The target is glycine cleavage system protein R from Rhodospirillales, possibly just one domain of it. Its binding site is a face of beta strands and adjoining loops, with nonpolar side chains set among polar and charged ones.

Target sequence: MATSLVLTILGDDKPGFVEVLASAVTANGANWLESRMTHLAGKFAGIVHIEAPEQELSAVSAALKALSSQDLQIVVEQSGTVSATGNHSTHVLELTGSDHPGIVHDFTRVLAGRKISIEELITDTDSASMAGGKVFRATAVIRVPETVDVTDLQNDLEELANDLMVDISLGEDP

The starting design is a 64-residue minibinder that lays an N-terminal loop and two helices across this face.

Starting sequence: SNFPFSGITLDEMRRLMREALAIVEEFRERNRDDPDLARAFERRGEALAAIFEEQLAEKARRAS

Here is the predicted structure of the unmutated complex.
Amino acid sequence: MATSLVLTILGDDKPGFVEVLASAVTANGANWLESRMTHLAGKFAGIVHIEAPEQELSAVSAALKALSSQDLQIVVEQSGTVSATGNHSTHVLELTGSDHPGIVHDFTRVLAGRKISIEELITDTDSASMAGGKVFRATAVIRVPETVDVTDLQNDLEELANDLMVDISLGEDP
Amino acid sequence: SNFPFSGITLDEMRRLMREALAIVEEFRERNRDDPDLARAFERRGEALAAIFEEQLAEKARRAS
């Protein structure tokens, strides 16, 4: 069963970005159906229509959002999503830990299972300076349904942190 | 905001907005027989317009 994702992209017109985006789509089991881009004055804006299996939607959406940067904004909309308006609270979630394969996929899949939407996700991998290992960092802007208690969310995030062996903090003032 | 509108004039930004929104409307209309997909394009268009309007207002304030 396949579901559509609709992306809007806005940013600096850089060589190779469309290839990076297409690679992320393919790497996450999705299919690029069509797109249209417009360019003006070194900027571009574009629409992309993607199809993905339902179980991969949250992971591919998060991977695409993780490509966002200070000079590139990607916003993802799932077909058949109930209205984004409604009683939700917005929080900033910070995650730090040892990098390992699939950490973004695991993290986002757990959030999706609790009906928490990821509005933005920025990820980074740095080498630890003296230790020589890799440190994974993620900053996520999440939308939490009003039916979810923030204290319960914090407890759930601590459980997730233990499972992924990462540190998670909720950094927004409510 | 983390929005990349430096180096573009107010008029250029308005043109980019109009072109982007026209693309969204074209995609919405072409997919009208799939209501969920058409609604997704509609919602993206509304969100994109809101982003552009906010950034246009910010740019106009800086230009004055």

All structures here, and all verdicts on whether binding rises, falls or holds, come from computation rather than measurement. Each step makes one or more substitutions in the reference, the best binder so far.

Step 1 changes isoleucine 23 to valine, valine 24 to isoleucine and phenylalanine 27 to tyrosine, all in the first helix. The predicted outcome is a loss of binding. In the reference all three touch target Ile47, while binder Ile23 also covers target Arg36 to Thr38 and binder Phe27 covers target Glu34 to Arg36. The variant cannot be placed reliably, so its contacts are unknown. This patch may be sensitive to shape, but no single substitution can be blamed.

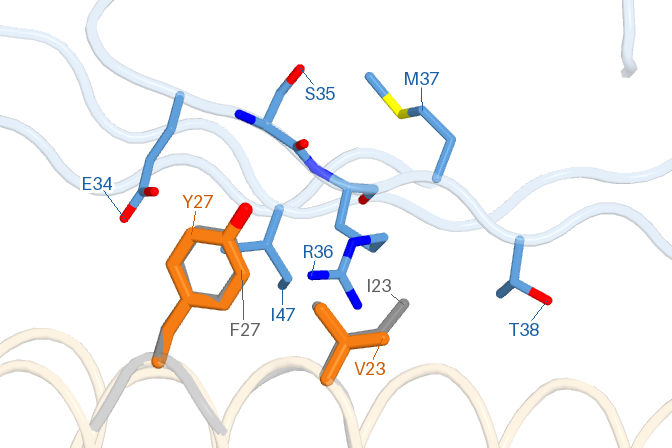
Phenylalanine 27 to tyrosine and isoleucine 23 to valine, laid onto the reference pose by target Glu34 to Thr38 and Ile47, with old side chains gray, new ones orange and target residues blue. Here and below, any dashes link polar atoms that lie close in one sampled model; some don't hold up in repeat predictions, and the text doesn't count them.

Step 2 changes asparagine 2 to threonine in the N-terminal loop. On a quick pass, the prediction looks binding-neutral. Asparagine rests against target Gln70, which threonine only grazes. Binder Pro4 picks up that contact, perhaps compensating, while binder Leu16 loses target Thr38. The reference stays.

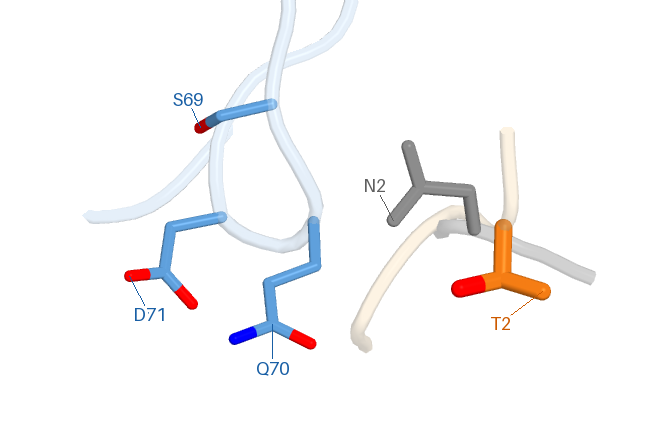
Asparagine 2 to threonine, beside target Ser69, Gln70 and Asp71.

Step 3 changes asparagine 31 to histidine in the first helix, and this raises predicted affinity. Asparagine has no lasting contact with the target, whereas histidine lies against target Glu34 and hydrogen-bonds to it. The ring probably supplies both the reach and a suitable donor for that carboxylate. His31 joins the reference.

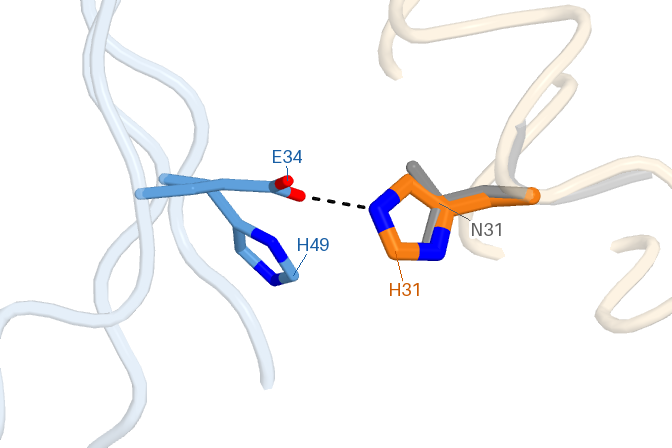
Asparagine 31 to histidine near target Glu34 and His49, with the old binder laid onto the new pose.

Step 4 changes valine 24 to lysine, and the modelled complex is likely looser than with the reference. Both side chains touch target Ile47, but binder Phe27 now loses target Glu34, and binder Arg44 loses target Val6 and Thr8. A long, charged side chain on this nonpolar spot seems to disturb its neighbours. Valine stays.

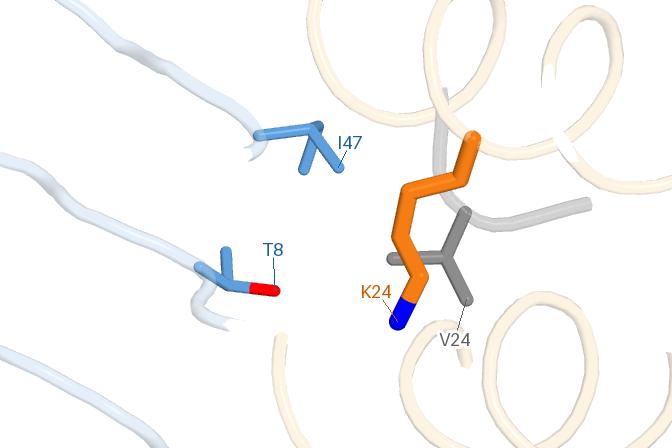
Valine 24 to lysine, with target Thr8 and Ile47.

Step 5 changes glutamate 12 to arginine in the first helix, and the computed outcome is weaker binding. Glutamate contacts target Ala41, while arginine leans on target Leu40 instead. Binder Arg43 gains a hydrogen bond to the backbone of target Gln78, so the contacts alone do not explain the loss. The charge reversal may be unwelcome, and glutamate is kept.

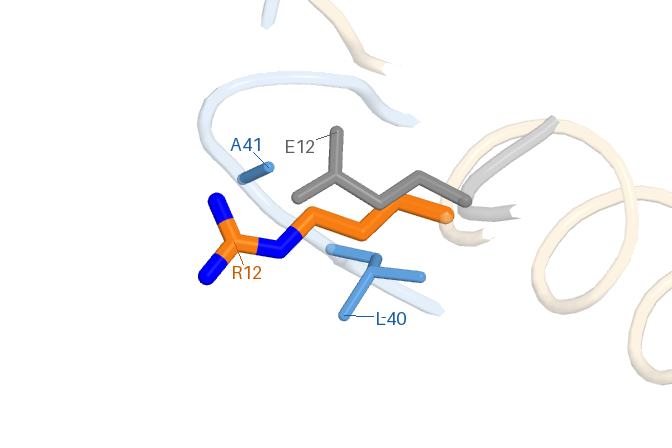
Glutamate 12 to arginine, next to target Leu40 and Ala41.

Step 6 changes asparagine 2 to leucine, histidine 31 to phenylalanine and arginine 44 to lysine. Together they seem to hurt predicted binding badly, and no dependable pose emerges. In the reference, binder Asn2 only brushes the target, binder His31 bonds to target Glu34, and binder Arg44, in the second helix, lies across target Val6, Thr8, Val75 and Glu77. Phenylalanine cannot donate histidine's hydrogen bond, which may be part of the cost, but the effects cannot be separated. None is kept.

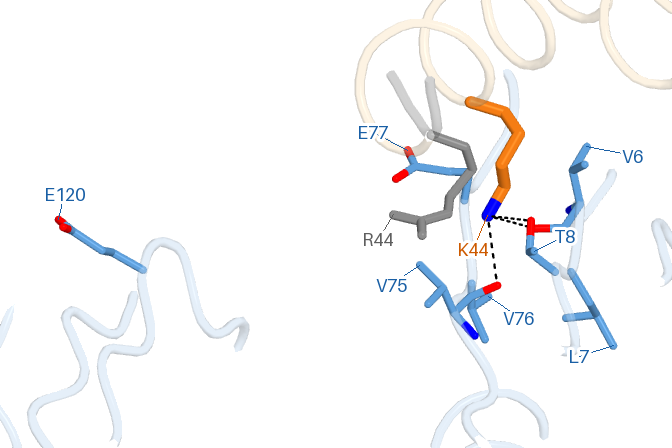
Arginine 44 to lysine, near target Val6, Thr8, Val75 and Glu77.

Step 7 changes isoleucine 8 to threonine in the N-terminal loop, which lowers expected affinity. Isoleucine sits against target Ala41 and Lys43, but the smaller, more polar threonine keeps only a faint contact with Lys43. The backbone hydrogen bond between binder Ser6 and target Lys43 also disappears. Nonpolar bulk here probably holds the loop in place, and isoleucine remains.

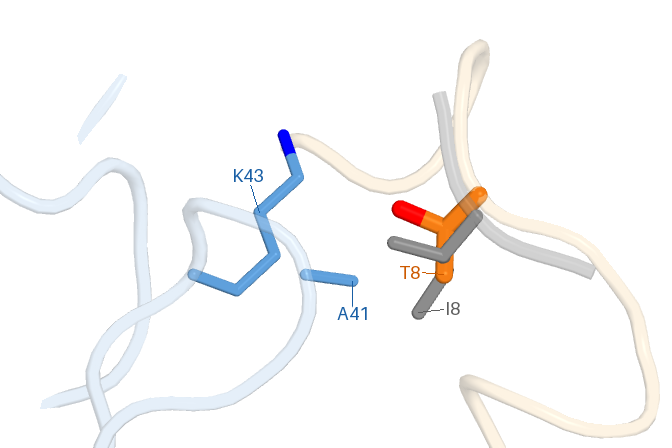
Isoleucine 8 to threonine, facing target Ala41 and Lys43.

Step 8 changes leucine 37 to histidine in the second helix, and the complex is predicted to be much looser. Leucine presses on target His49, whereas histidine hardly reaches it or target Ser4. The binder shifts, gaining contacts around target Thr8 to Gly11 but losing others at target Thr38, Ala41 and Gly80. A flat, polar ring appears to be a poor replacement for leucine's branched hydrocarbon, and it is discarded.

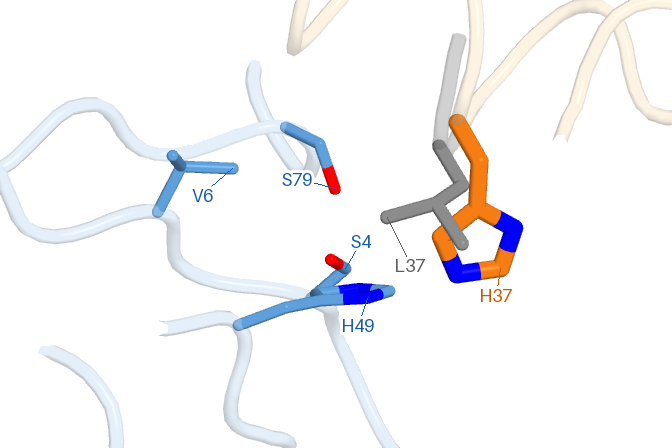
Leucine 37 to histidine, among target Ser4, Val6, His49 and Ser79.

Step 9 changes alanine 50 to phenylalanine in the second helix. The outcome is no real change in predicted binding. Neither residue makes steady contact with the target, so the added ring presumably has nothing to grip. The reference is unchanged.

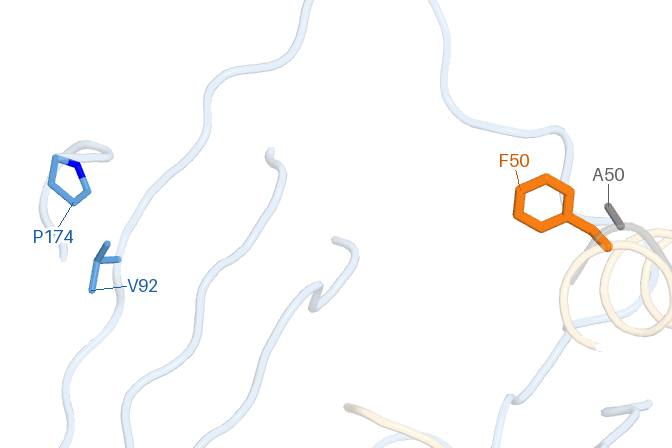
Alanine 50 to phenylalanine, shown with target Val92 and Pro174.

Step 10 changes leucine 37 to methionine, and in the model this seems to hurt binding. Methionine keeps the contact with target His49 and adds target Ser4, while binder Leu48 gains target Thr8. These extra contacts do not account for a loss. Since histidine also fares worse here, leucine's compact, branched shape may matter, and it stays.

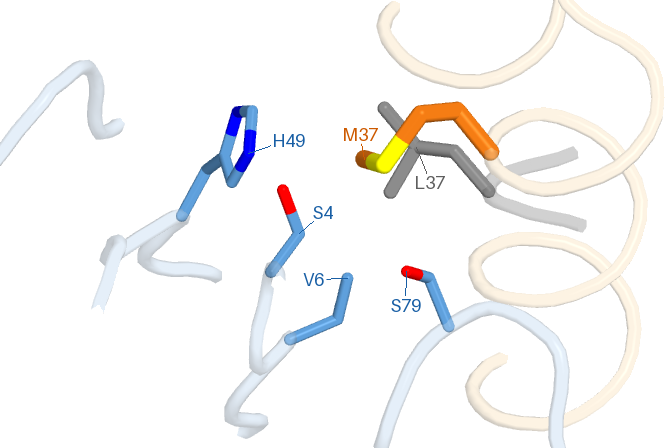
Leucine 37 to methionine, among target Ser4, Val6, His49 and Ser79.

Step 11 changes phenylalanine 3 to tyrosine, isoleucine 23 to valine and phenylalanine 41 to histidine. Predicted affinity falls sharply, and the variant has no trustworthy pose. In the reference, binder Phe3 touches target Leu10, binder Ile23 covers target Arg36, Thr38 and Ile47, and binder Phe41 covers target Val6, Ile47 and His49. Each substitution makes a nonpolar contact residue smaller or more polar, a plausible shared cost. Valine 23 also appears in step 1, but is never tested alone. The set is dropped.

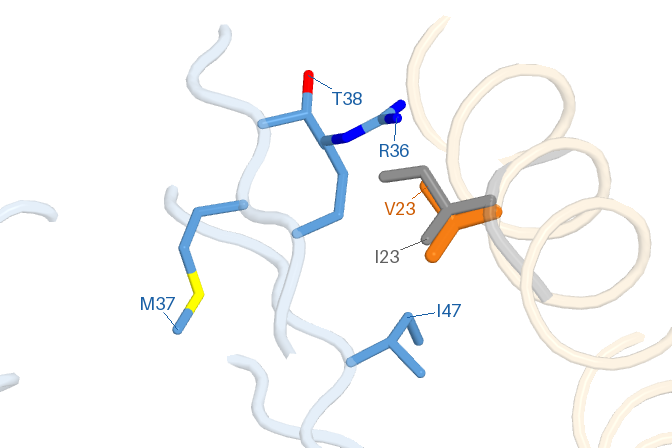
Isoleucine 23 to valine, laid onto the reference pose by target Arg36, Met37, Thr38 and Ile47.

Step 12 changes glutamate 12 to glutamine, alanine 40 to lysine and alanine 47 to methionine. The computed complex is likely looser than with the reference. Binder Gln12 only skims target Leu40 and Ala41, binder position 40 trades target Ser79 for Ser4, and binder Met47 reaches target Leu121 where alanine had no steady partner. The binder shifts, forming hydrogen bonds to the backbone of target Ser69 and Val6 but losing packing at target Ala41, Glu77 and Gly80. The longer side chains may push it out of position. None is carried forward.

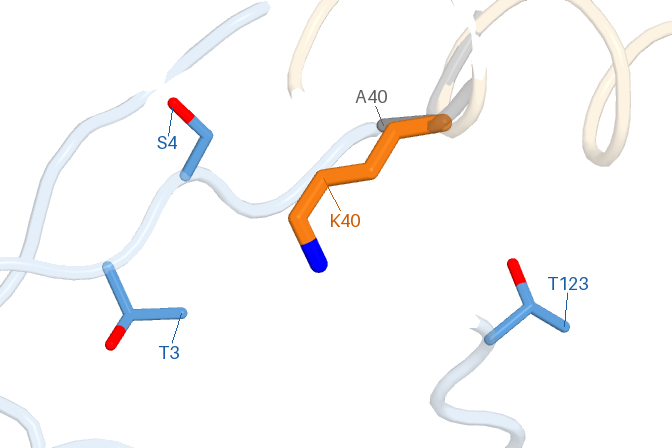
Alanine 40 to lysine near target Thr3, Ser4 and Thr123, with the old binder laid onto the new pose.

Step 13 changes arginine 30 to histidine, arginine 43 to aspartate and glutamate 58 to threonine. The predicted outcome is a loss of binding. Binder Arg30 and Arg43 form salt bridges with target Glu34 and Glu77, respectively. Histidine scarcely reaches Glu34, and aspartate sets a negative charge beside Glu77, while binder position 58 has no steady contact either way. The broken charge pairs are the likeliest cause, though neither is isolated. The reference stands.

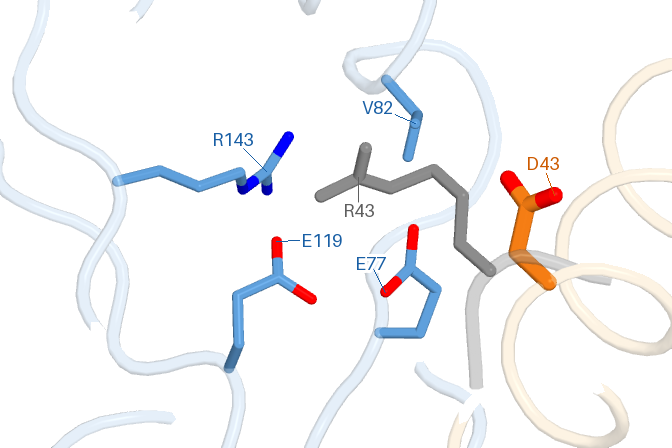
Arginine 43 to aspartate, with target Glu77, Val82, Glu119 and Arg143.

Step 14 changes proline 4 to leucine in the N-terminal loop, and this appears to help predicted binding greatly. In the reference, proline only grazes target Lys43. Leucine makes a backbone hydrogen bond to that residue and nestles against target Leu10 and Asp71. Nearby, binder Asn2 bonds to the backbone of target Gln70 and binder Phe5 meets target Lys43, although binder Glu12 loses target Ala41. A larger nonpolar side chain and a backbone freed from proline's ring probably let the loop settle more snugly. Leu4 enters the reference.

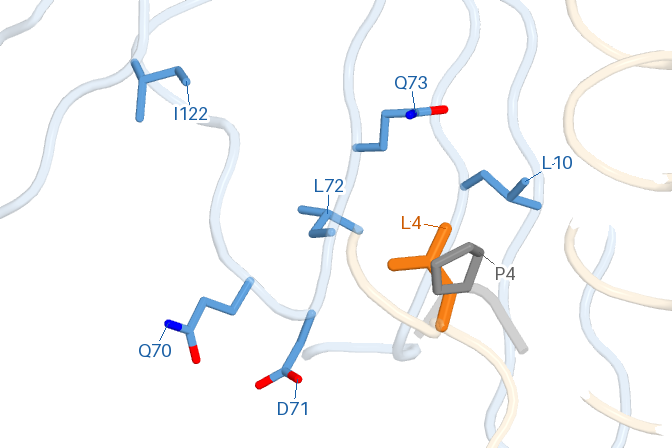
Proline 4 to leucine, near target Leu10 and Gln70 to Gln73.

Step 15 changes valine 24 to alanine, arginine 44 to serine and leucine 48 to methionine. Together they raise computed affinity. Binder Ala24 draws back from target Ile47. Binder Ser44 keeps a hydrogen bond to target Thr8 but gives up arginine's broad packing and its salt bridge with target Glu77. Binder Met48 lies on target Thr8 and Ile47, where leucine merely brushed target Leu10.

Elsewhere the binder gains contacts with target Val6, Met37 and His39, while its loop loses some with target Leu10 and Gln70. The two smaller residues may make room for methionine and let the helices sit closer, but the credit belongs to the set. All three join the reference.

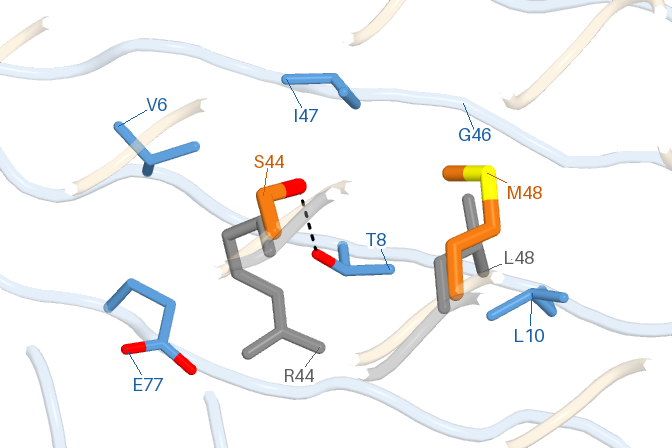
Arginine 44 to serine and leucine 48 to methionine near target Val6, Thr8, Ile47 and Glu77, with the old binder laid onto the new pose.

Step 16 changes serine 44 to alanine, and the modelled complex is likely about as tight as with the reference. Alanine still hydrogen-bonds to target Thr8, through its backbone, while binder Ala24 and Met48 gain target Ile47 and Gly46, respectively. The serine hydroxyl therefore seems dispensable, but with no clear gain, serine stays.

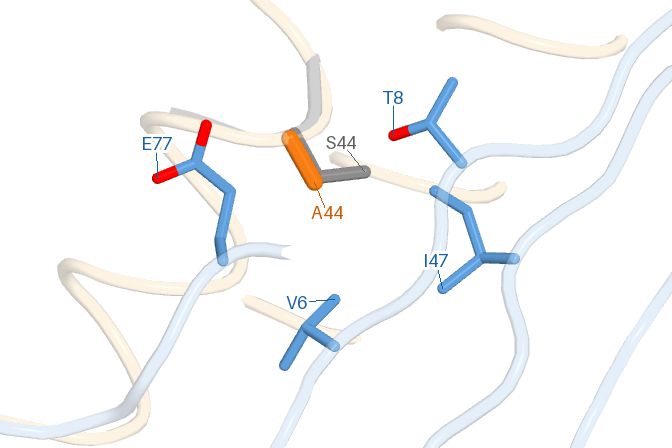
Serine 44 to alanine, with target Val6, Thr8, Ile47 and Glu77.

Step 17 changes isoleucine 8 to leucine, phenylalanine 41 to tryptophan and methionine 48 to lysine. The outcome is a large predicted loss of binding. Binder Leu8 and Trp41 keep their predecessors' partners, while binder Lys48 hydrogen-bonds to target Thr8 but loses target Ile47. The loop gains contacts, yet binder Leu16 and Glu19 both leave target Thr38. A partly buried charge or an oversized ring could be responsible, and the set is rejected.

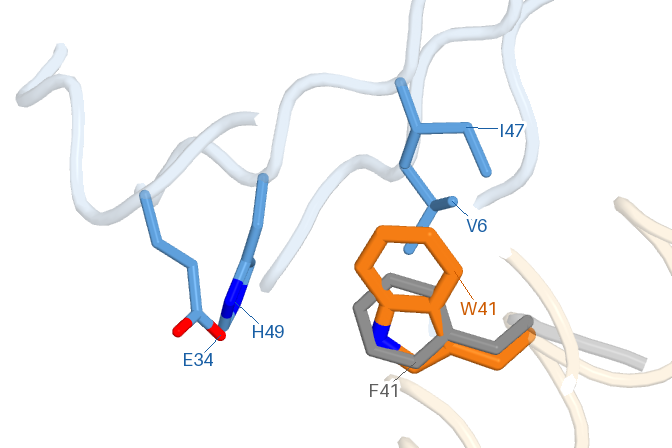
Phenylalanine 41 to tryptophan, among target Val6, Glu34, Ile47 and His49.

The best design overall is the reference from step 15, carrying Leu4, Ala24, His31, Ser44 and Met48. It is predicted to bind far better than the starting design, and its interface is modelled with confidence.

Final sequence: SNFLFSGITLDEMRRLMREALAIAEEFRERHRDDPDLARAFERSGEAMAAIFEEQLAEKARRAS

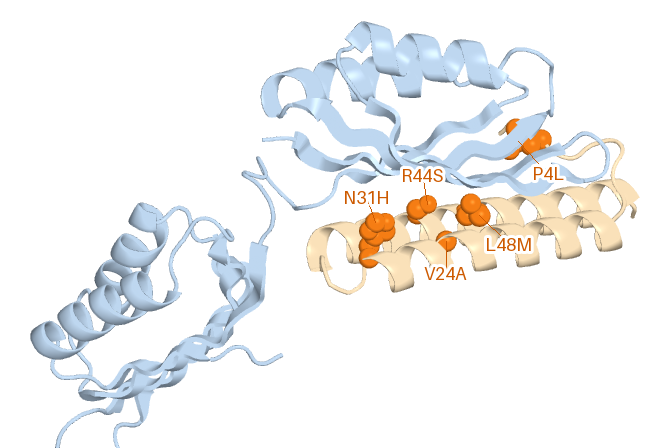
The whole final complex, with the target pale blue, the binder pale orange and the side chains that differ from the start as orange spheres.

The predictions favor a nonpolar core over target Val6, Ile47 and His49, supplied by binder Ile23, Phe27, Leu37, Phe41 and Met48, with Leu16 covering target Thr38 to Leu40 and Ile51 and Phe52 covering target Leu10. Small residues at binder positions 24 and 44 suit this core when combined with Met48. In the binder's loop, the models favor leucine at 4 and isoleucine at 8, alongside backbone hydrogen bonds to target Lys43. At the rim they favor complementary polar groups: binder His31 and Arg30 for target Glu34, binder Glu26 for target Arg36, and binder Arg43 for target Glu77.

They disfavor lysine at binder position 24, threonine at 8, arginine at 12, and histidine or methionine at 37. Combined substitutions also suggest, less firmly, avoiding added polarity in the core and broken salt bridges at the rim. Added bulk that does not reach the target, as at binder position 50, brings no predicted benefit.